Interviewer: The target is a DUF503 domain-containing protein from Chloroflexota: MAIGLLTLHLSIPDCHSLKQKRSRVQPIIARLHREFNIAAAETGRLDQHEEALIQCAALSTNNGEVQAFLQKVVDFTASHWPDIEILQYRIECV

The starting minibinder is: RSSFAFLFGPRNREGRLEMLRILYSMYRSGDYSPEQKELIERVMDVFEVENPEYYADAFEEVQ

The predicted pose of the binder on its target:
Amino acid sequence: MAIGLLTLHLSIPDCHSLKQKRSRVQPIIARLHREFNIAAAETGRLDQHEEALIQCAALSTNNGEVQAFLQKVVDFTASHWPDIEILQYRIECV
Amino acid sequence: RSSFAFLFGPRNREGRLEMLRILYSMYRSGDYSPEQKELIERVMDVFEVENPEYYADAFEEVQ
Repeated sequence: MAIGLLTLHLSIPDCHSLKQKRSRVQPIIARLHREFNIAAAETGRLDQHEEALIQCAALSTNNGEVQAFLQKVVDFTASHWPDIEILQYRIECV
Repeated sequence: RSSFAFLFGPRNREGRLEMLRILYSMYRSGDYSPEQKELIERVMDVFEVENPEYYADAFEEVQ
């Protein structure tokens, strides 16, 4: 059994309140839950309205599958919310 | 064969509890280095933030 952790560091442009940030970030998390059947949550930068840290987790019997799967999550996020910038991301597996 | 981690994932309560049991079993195992156990812990933390009530039930059983 292998596990993977994706950390997405997002910049949310023209975002001026935590209320606005929630309305921008919540749809991303909801879509990732439905589209990829993964654990996903905002886990950092919770008090910053212009940035979000989203972490996603997946389990598989194959490490190569987990890494490739999480890369698809990154690509999906970038393509479906082009106004939100992925500043950096990291995929870690065991 | 279970290459369906994304089907096995936390779509429903039962699936989430099974994933938590697997993660906890991996964490308690002697088969992982301290660095690998740290990653397992961080993955478990994602499940906690996502669904704290499911995690709390499993975590209480351990303590």

Designer: All structures and changes in binding here are predictions, not measurements.

Interviewer: The first trial makes the binder mutations A5->F and R11->N in the opening loop, with P34->R and L39->I in helix 2. What happens?

Designer: A5 touches target L59 and S60, R11 hydrogen-bonds to target N37, and L39 meets target L5, E92, C93 and V94. P34 has no steady partner. The set is expected to help and becomes the working design. F5 keeps target S60 and I39 keeps target E92 and V94, while N11 and R34 make no lasting contact. Binder L7 and Y32 gain target I38 and V94 respectively, which may offset the losses.

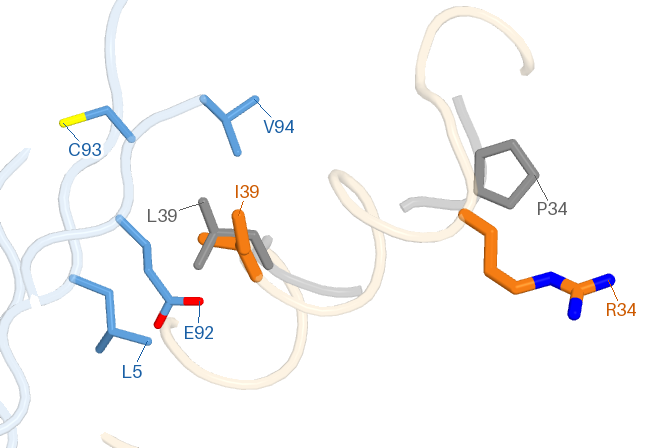
L39->I and P34->R, with old side chains gray, new ones orange, and target L5, E92, C93 and V94 blue. Only one of the repeated predictions is pictured each time, with dashes for its possible hydrogen bonds; the text counts only contacts that most of the models share.

Interviewer: What about reverting with F5->A and I39->L, plus M19->A in helix 1 and E50->S in helix 2?

Designer: M19 rests on target L59, and E50 hydrogen-bonds to target H33 and the A40 backbone. Binding is expected to stay about level, so the working design stands. A19 still reaches target L59, and S50 keeps both bonds, suggesting that a small hydroxyl can stand in for the carboxylate, although the pose shifts.

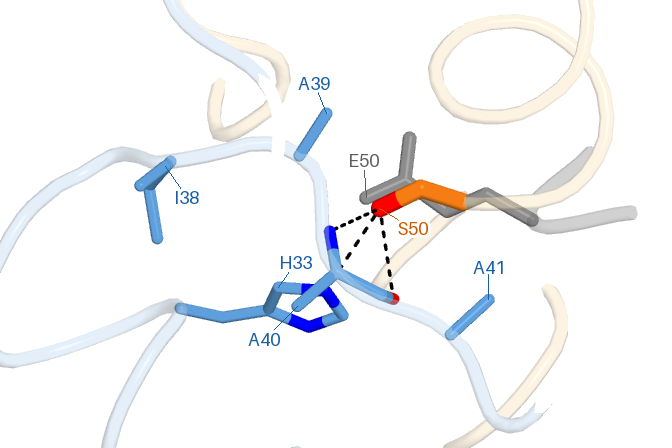
E50->S beside target H33, A39 and A40.

Interviewer: And I22->Y alone, in helix 1?

Designer: I22 has no steady target contact at this stage. The mutation is expected to hurt. Tyrosine finds no partner either, and binder P10 loses target H33, but the cause is unclear.

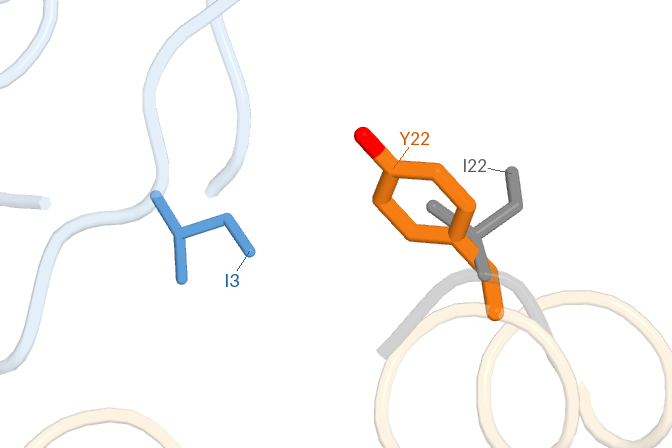
I22->Y near target I3.

Interviewer: How do F8->H and G30->P in the loops fare with D45->N in helix 2?

Designer: None of the old residues holds the target. Together the mutations are expected to help, and all enter the working design. Only N45 reaches across, grazing target T43. Removing a charge or stiffening a loop might contribute, but the effects cannot be separated.

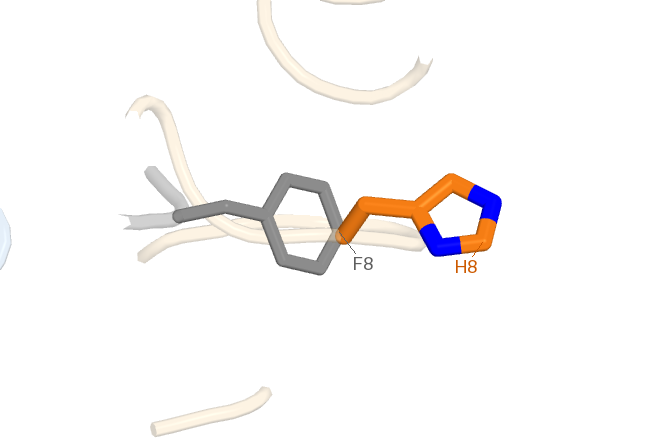
F8->H, with the old binder laid onto the new pose.

Interviewer: Suppose the loop takes S3->A, F4->L and P10->A, alongside E50->M?

Designer: S3 makes backbone hydrogen bonds with target S60 and T61, and F4 lies against target S60, E65, V66 and F69. P10 is unengaged, and E50 has its usual bonds. This is expected to hurt. A3 lets go, L4 only brushes target S60, and M50 makes no hydrogen bonds, so both ends of the interface probably loosen.

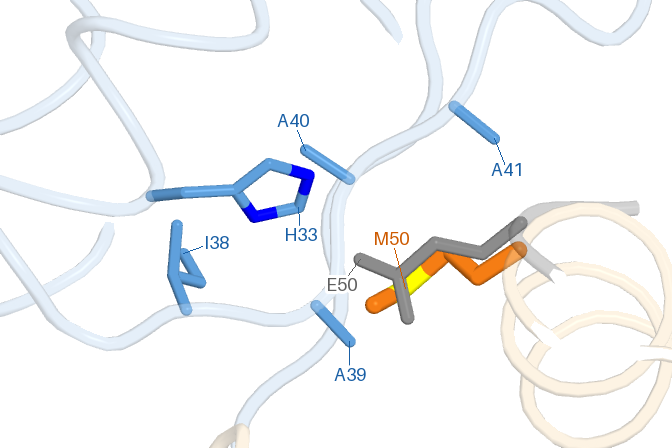
E50->M with target H33, A39 and A40.

Interviewer: What of Q36->I, I40->V and V49->M, all in helix 2?

Designer: Q36 touches target V94, I40 target I3 and V94, and V49 target A41 and T43. The combination is expected to hurt. I36 keeps its partner, but the shorter V40 loses target V94 and M49 loses target A41. Thinner coverage of the target's strands may be responsible.

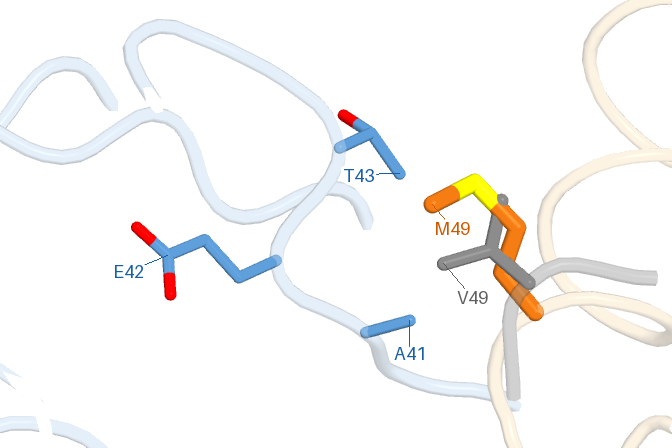
V49->M beside target A41, E42 and T43.

Interviewer: What does E50->M do by itself?

Designer: It replaces the glutamate bonded to target H33 and the A40 backbone, and is expected to hurt. Methionine still lies against target H33, A39 and A40, but forms neither bond. Since serine kept both in a neutral combination, hydrogen bonding seems more important here than length or charge.

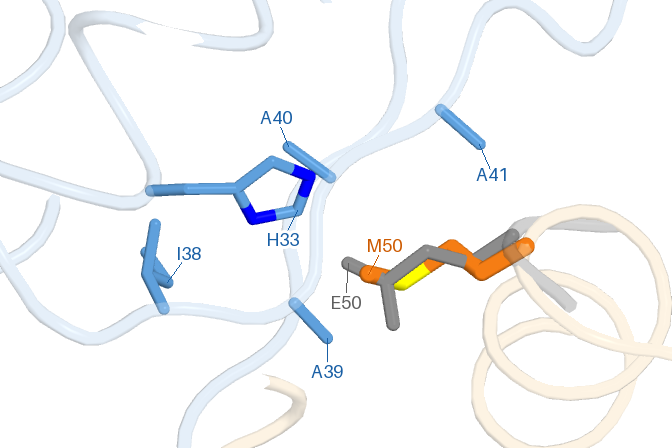
E50->M among target H33 and I38 through A41.

Interviewer: Next, F4->L and F6->Y in the loop, with V49->I?

Designer: F4 covers the target patch from S60 to F69, F6 has no stable contact, and V49 meets target A41 and T43. These mutations are expected to hurt. Y6 gains target N37 and I38, and I49 keeps its partners, but L4 loses target E65 and V66. Losing the broad aromatic ring may outweigh the gains.

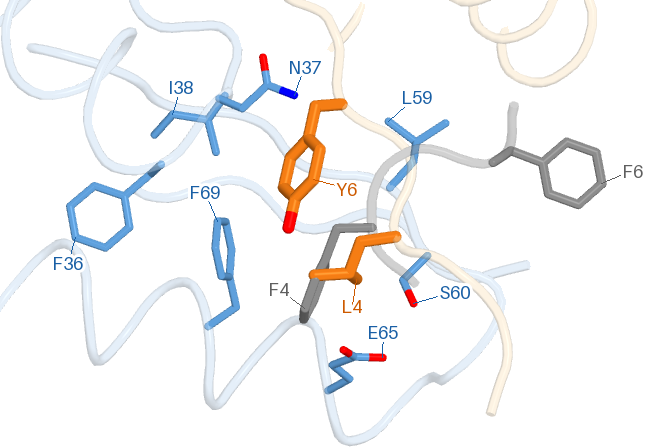
F4->L and F6->Y with target N37, I38, S60, E65 and F69.

Interviewer: And S3->P alone?

Designer: S3 has those backbone bonds with target S60 and T61. The mutation is expected to make little difference and is not kept. Proline loses the bonds, but binder F6 bonds to target N37, and binder L7 reaches target E65 and F69. The loop apparently compensates by rearranging.

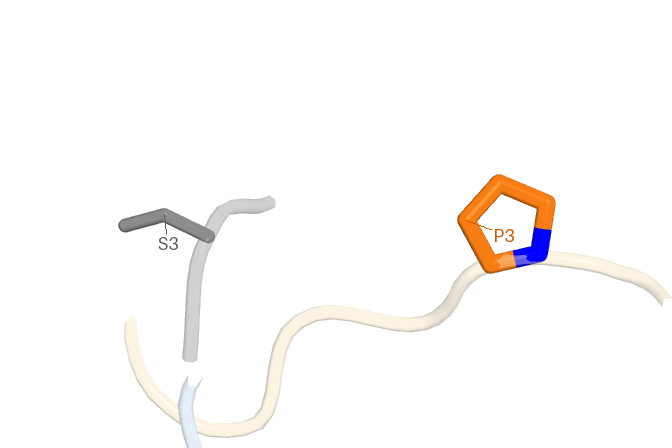
S3->P, with the old binder superimposed on the new pose.

Interviewer: How about F4->L and E50->M with the loop mutation N12->S?

Designer: F4 and E50 hold their separate patches, while N12 has no regular partner. The trio is expected to hurt. L4 gives up target V66 and F69, M50 lacks the hydrogen bonds, and S12 adds no contact. E50->M could explain this alone, so leucine's share is uncertain.

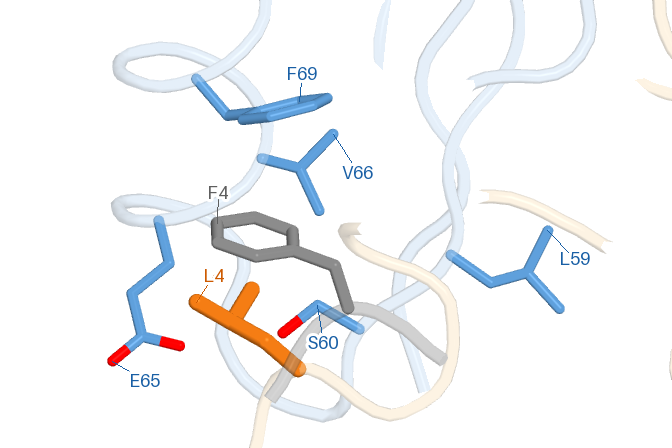
F4->L near target S60, E65, V66 and F69.

Interviewer: What follows from F6->S, with M26->I in helix 1 and V46->Q and F47->L in helix 2?

Designer: F6 is unengaged, M26 touches target I3, V46 sits on target A39, A40 and Q55, and F47 on target A39 and L59. This is expected to hurt badly. No reliable bound arrangement emerges, so the new contacts are unknown. Putting a polar amide on a largely nonpolar surface is one possible cause.

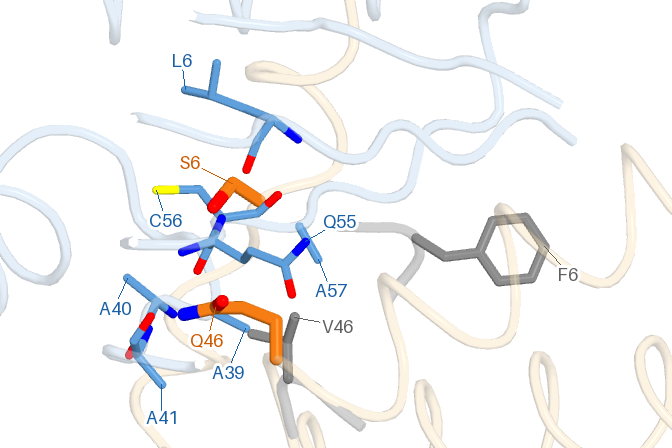
V46->Q and F6->S laid onto the earlier pose, with target A39, A40, Q55 and A57.

Interviewer: Then F4->A, M26->W, Q36->W and I40->F?

Designer: F4 holds its patch around target E65, while the other three cover target I3 and V94. The set is expected to hurt greatly. A4 loses contact, W26 spreads over target M1, I3 and L59, W36 adds target I3, and F40 loses target V94. The missing loop ring, crowding by the new aromatics, or both may be to blame.

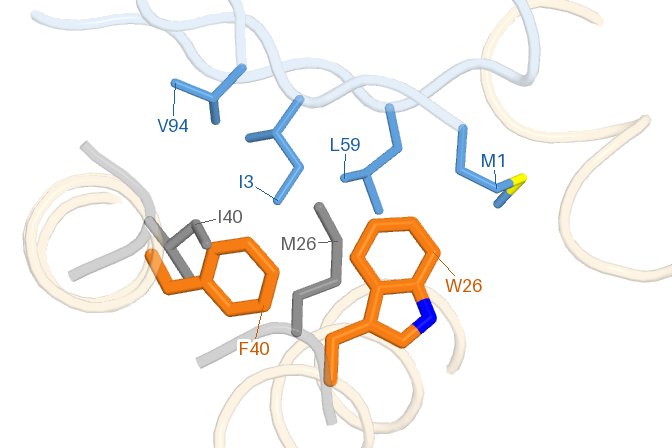
M26->W and I40->F with target M1, I3, L59 and V94.

Interviewer: What about V46->F on its own?

Designer: Valine sits against target A39, A40 and Q55. The swap is expected to hurt severely. The ring also reaches target A41, T43 and A57, but binder V49 loses target A41 and T43, and binder L23 loses target L59. It probably wins its contacts by displacing other side chains.

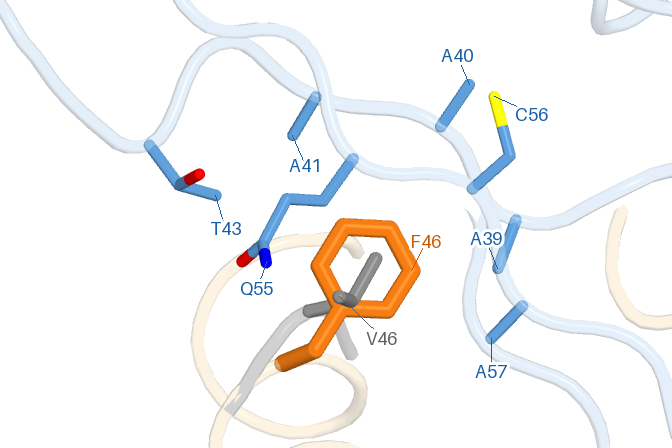
V46->F among target A39, A41, T43, Q55 and A57.

Interviewer: And Y24->F, in helix 1?

Designer: Y24 makes no steady contact with the target. Removing its hydroxyl is expected to help greatly, and F24 joins the working design. It has no steady partner either, so its contacts do not explain the gain. Better packing within the binder is one possibility.

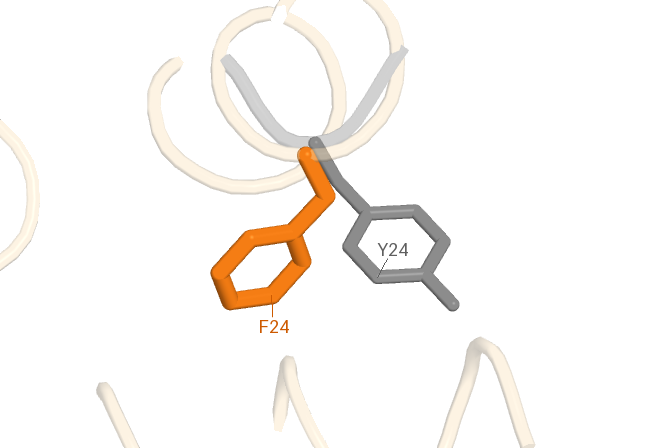
Y24->F in the binder.

Interviewer: How do F4->L and L7->R in the loop combine with I39->N and V46->A?

Designer: F4 now touches target E65, and L7 skims target N37. I39 meets target E92 and V94, and V46 keeps its earlier seat. The combination is expected to hurt sharply, and no dependable pose is predicted. Stripping nonpolar surface from helix 2 could contribute.

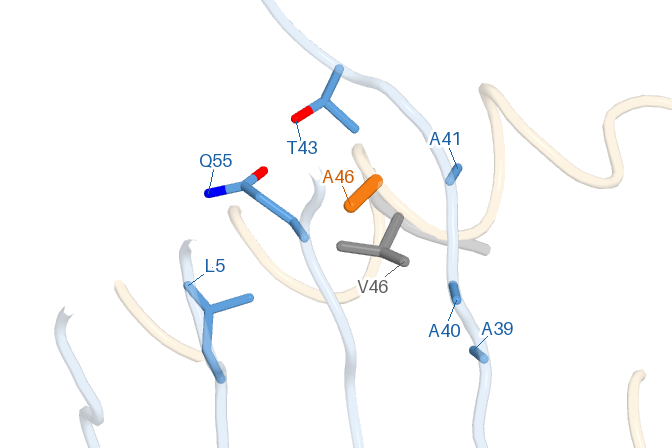
V46->A placed on the earlier pose, near target A39, A40 and Q55.

Interviewer: What about F5->A, H8->F, Q36->E and V46->I?

Designer: F5 rests on target T61, H8 grazes target N37, Q36 meets target V94, and V46 lies by target Q55. This is expected to hurt substantially. F8 reaches target I38, A39 and A57 through L59, and I46 adds target C56 and A57. However, binder I22 and L23 both lose target L59, so the new ring may be competing with helix 1.

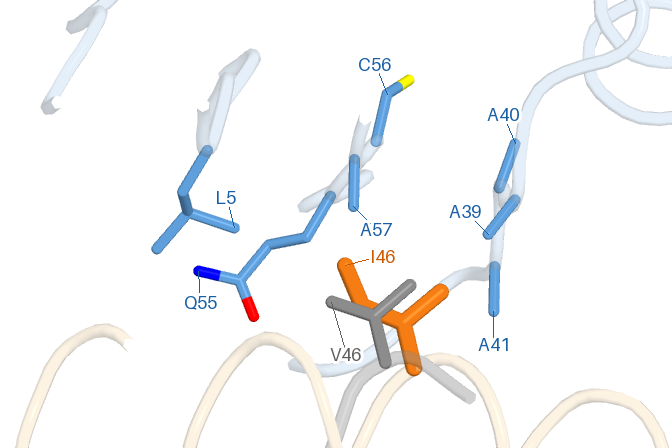
V46->I beside target A39, A40, Q55, C56 and A57.

Interviewer: And F5->Y, H8->N and Q36->M, with V43->L in helix 2?

Designer: The first three start as just described, and V43 nestles among target I3, L5 and A57. These mutations are expected to hurt a great deal. M36 and L43 keep their partners, while Y5 and N8 make only glancing contact. Binder I22 and L23 again leave target L59. The longer leucine might prop the helices away, though it is never tried alone.

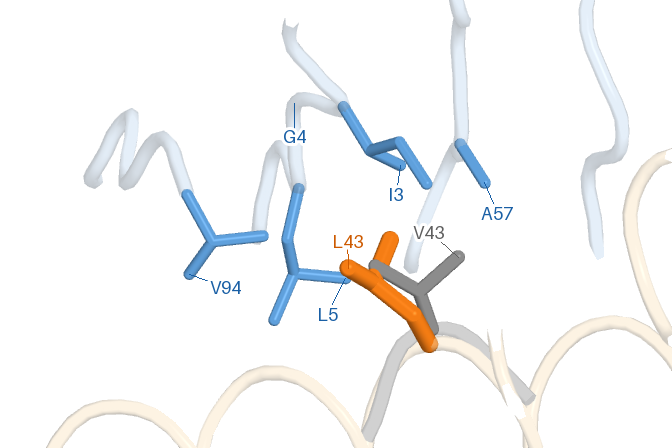
V43->L with target I3, L5 and A57.

Interviewer: Which design comes out best?

Designer: The one carrying A5->F, F8->H, R11->N, Y24->F, G30->P, P34->R, L39->I and D45->N. Its interface is confidently modelled, and it is predicted to bind far better than the start: RSSFFFLHGPNNREGRLEMLRILFSMYRSPDYSREQKEIIERVMNVFEVENPEYYADAFEEVQ

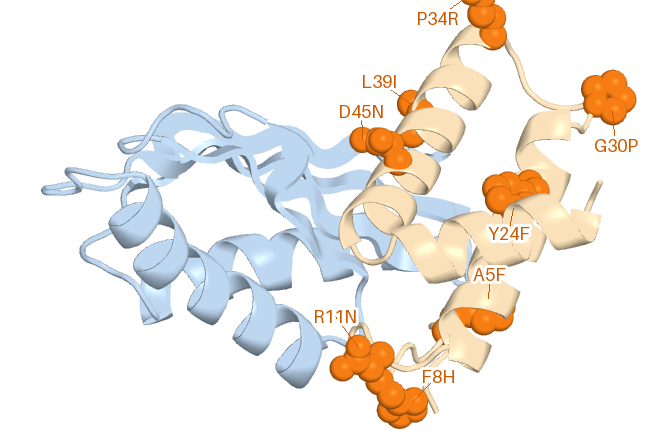
The final complex, with the target pale blue, the binder pale orange and the mutated side chains as orange spheres.

Interviewer: What does this target want from a binder?

Designer: The predictions favor closely fitted nonpolar side chains across its strands. Binder M19, I22, L23 and M26 cover target M1, I3 and L59. Binder I39 and I40 meet target V94, while V43, V46, F47 and V49 line the surface around target A39 and A57. Valine is favored at binder position 46, and less certainly at 43.

Polar contacts flank this core. Binder R42 forms a salt bridge with target E92, though it is never varied, and position 50 appears to need a hydrogen-bonding side chain for target H33 and A40. Phenylalanine is favored over tyrosine at binder 24, off the interface, and probably suits position 4. The predictions argue against tyrosine at 22, methionine at 50, and extra bulk that gains contacts while pulling helix 1 off target L59.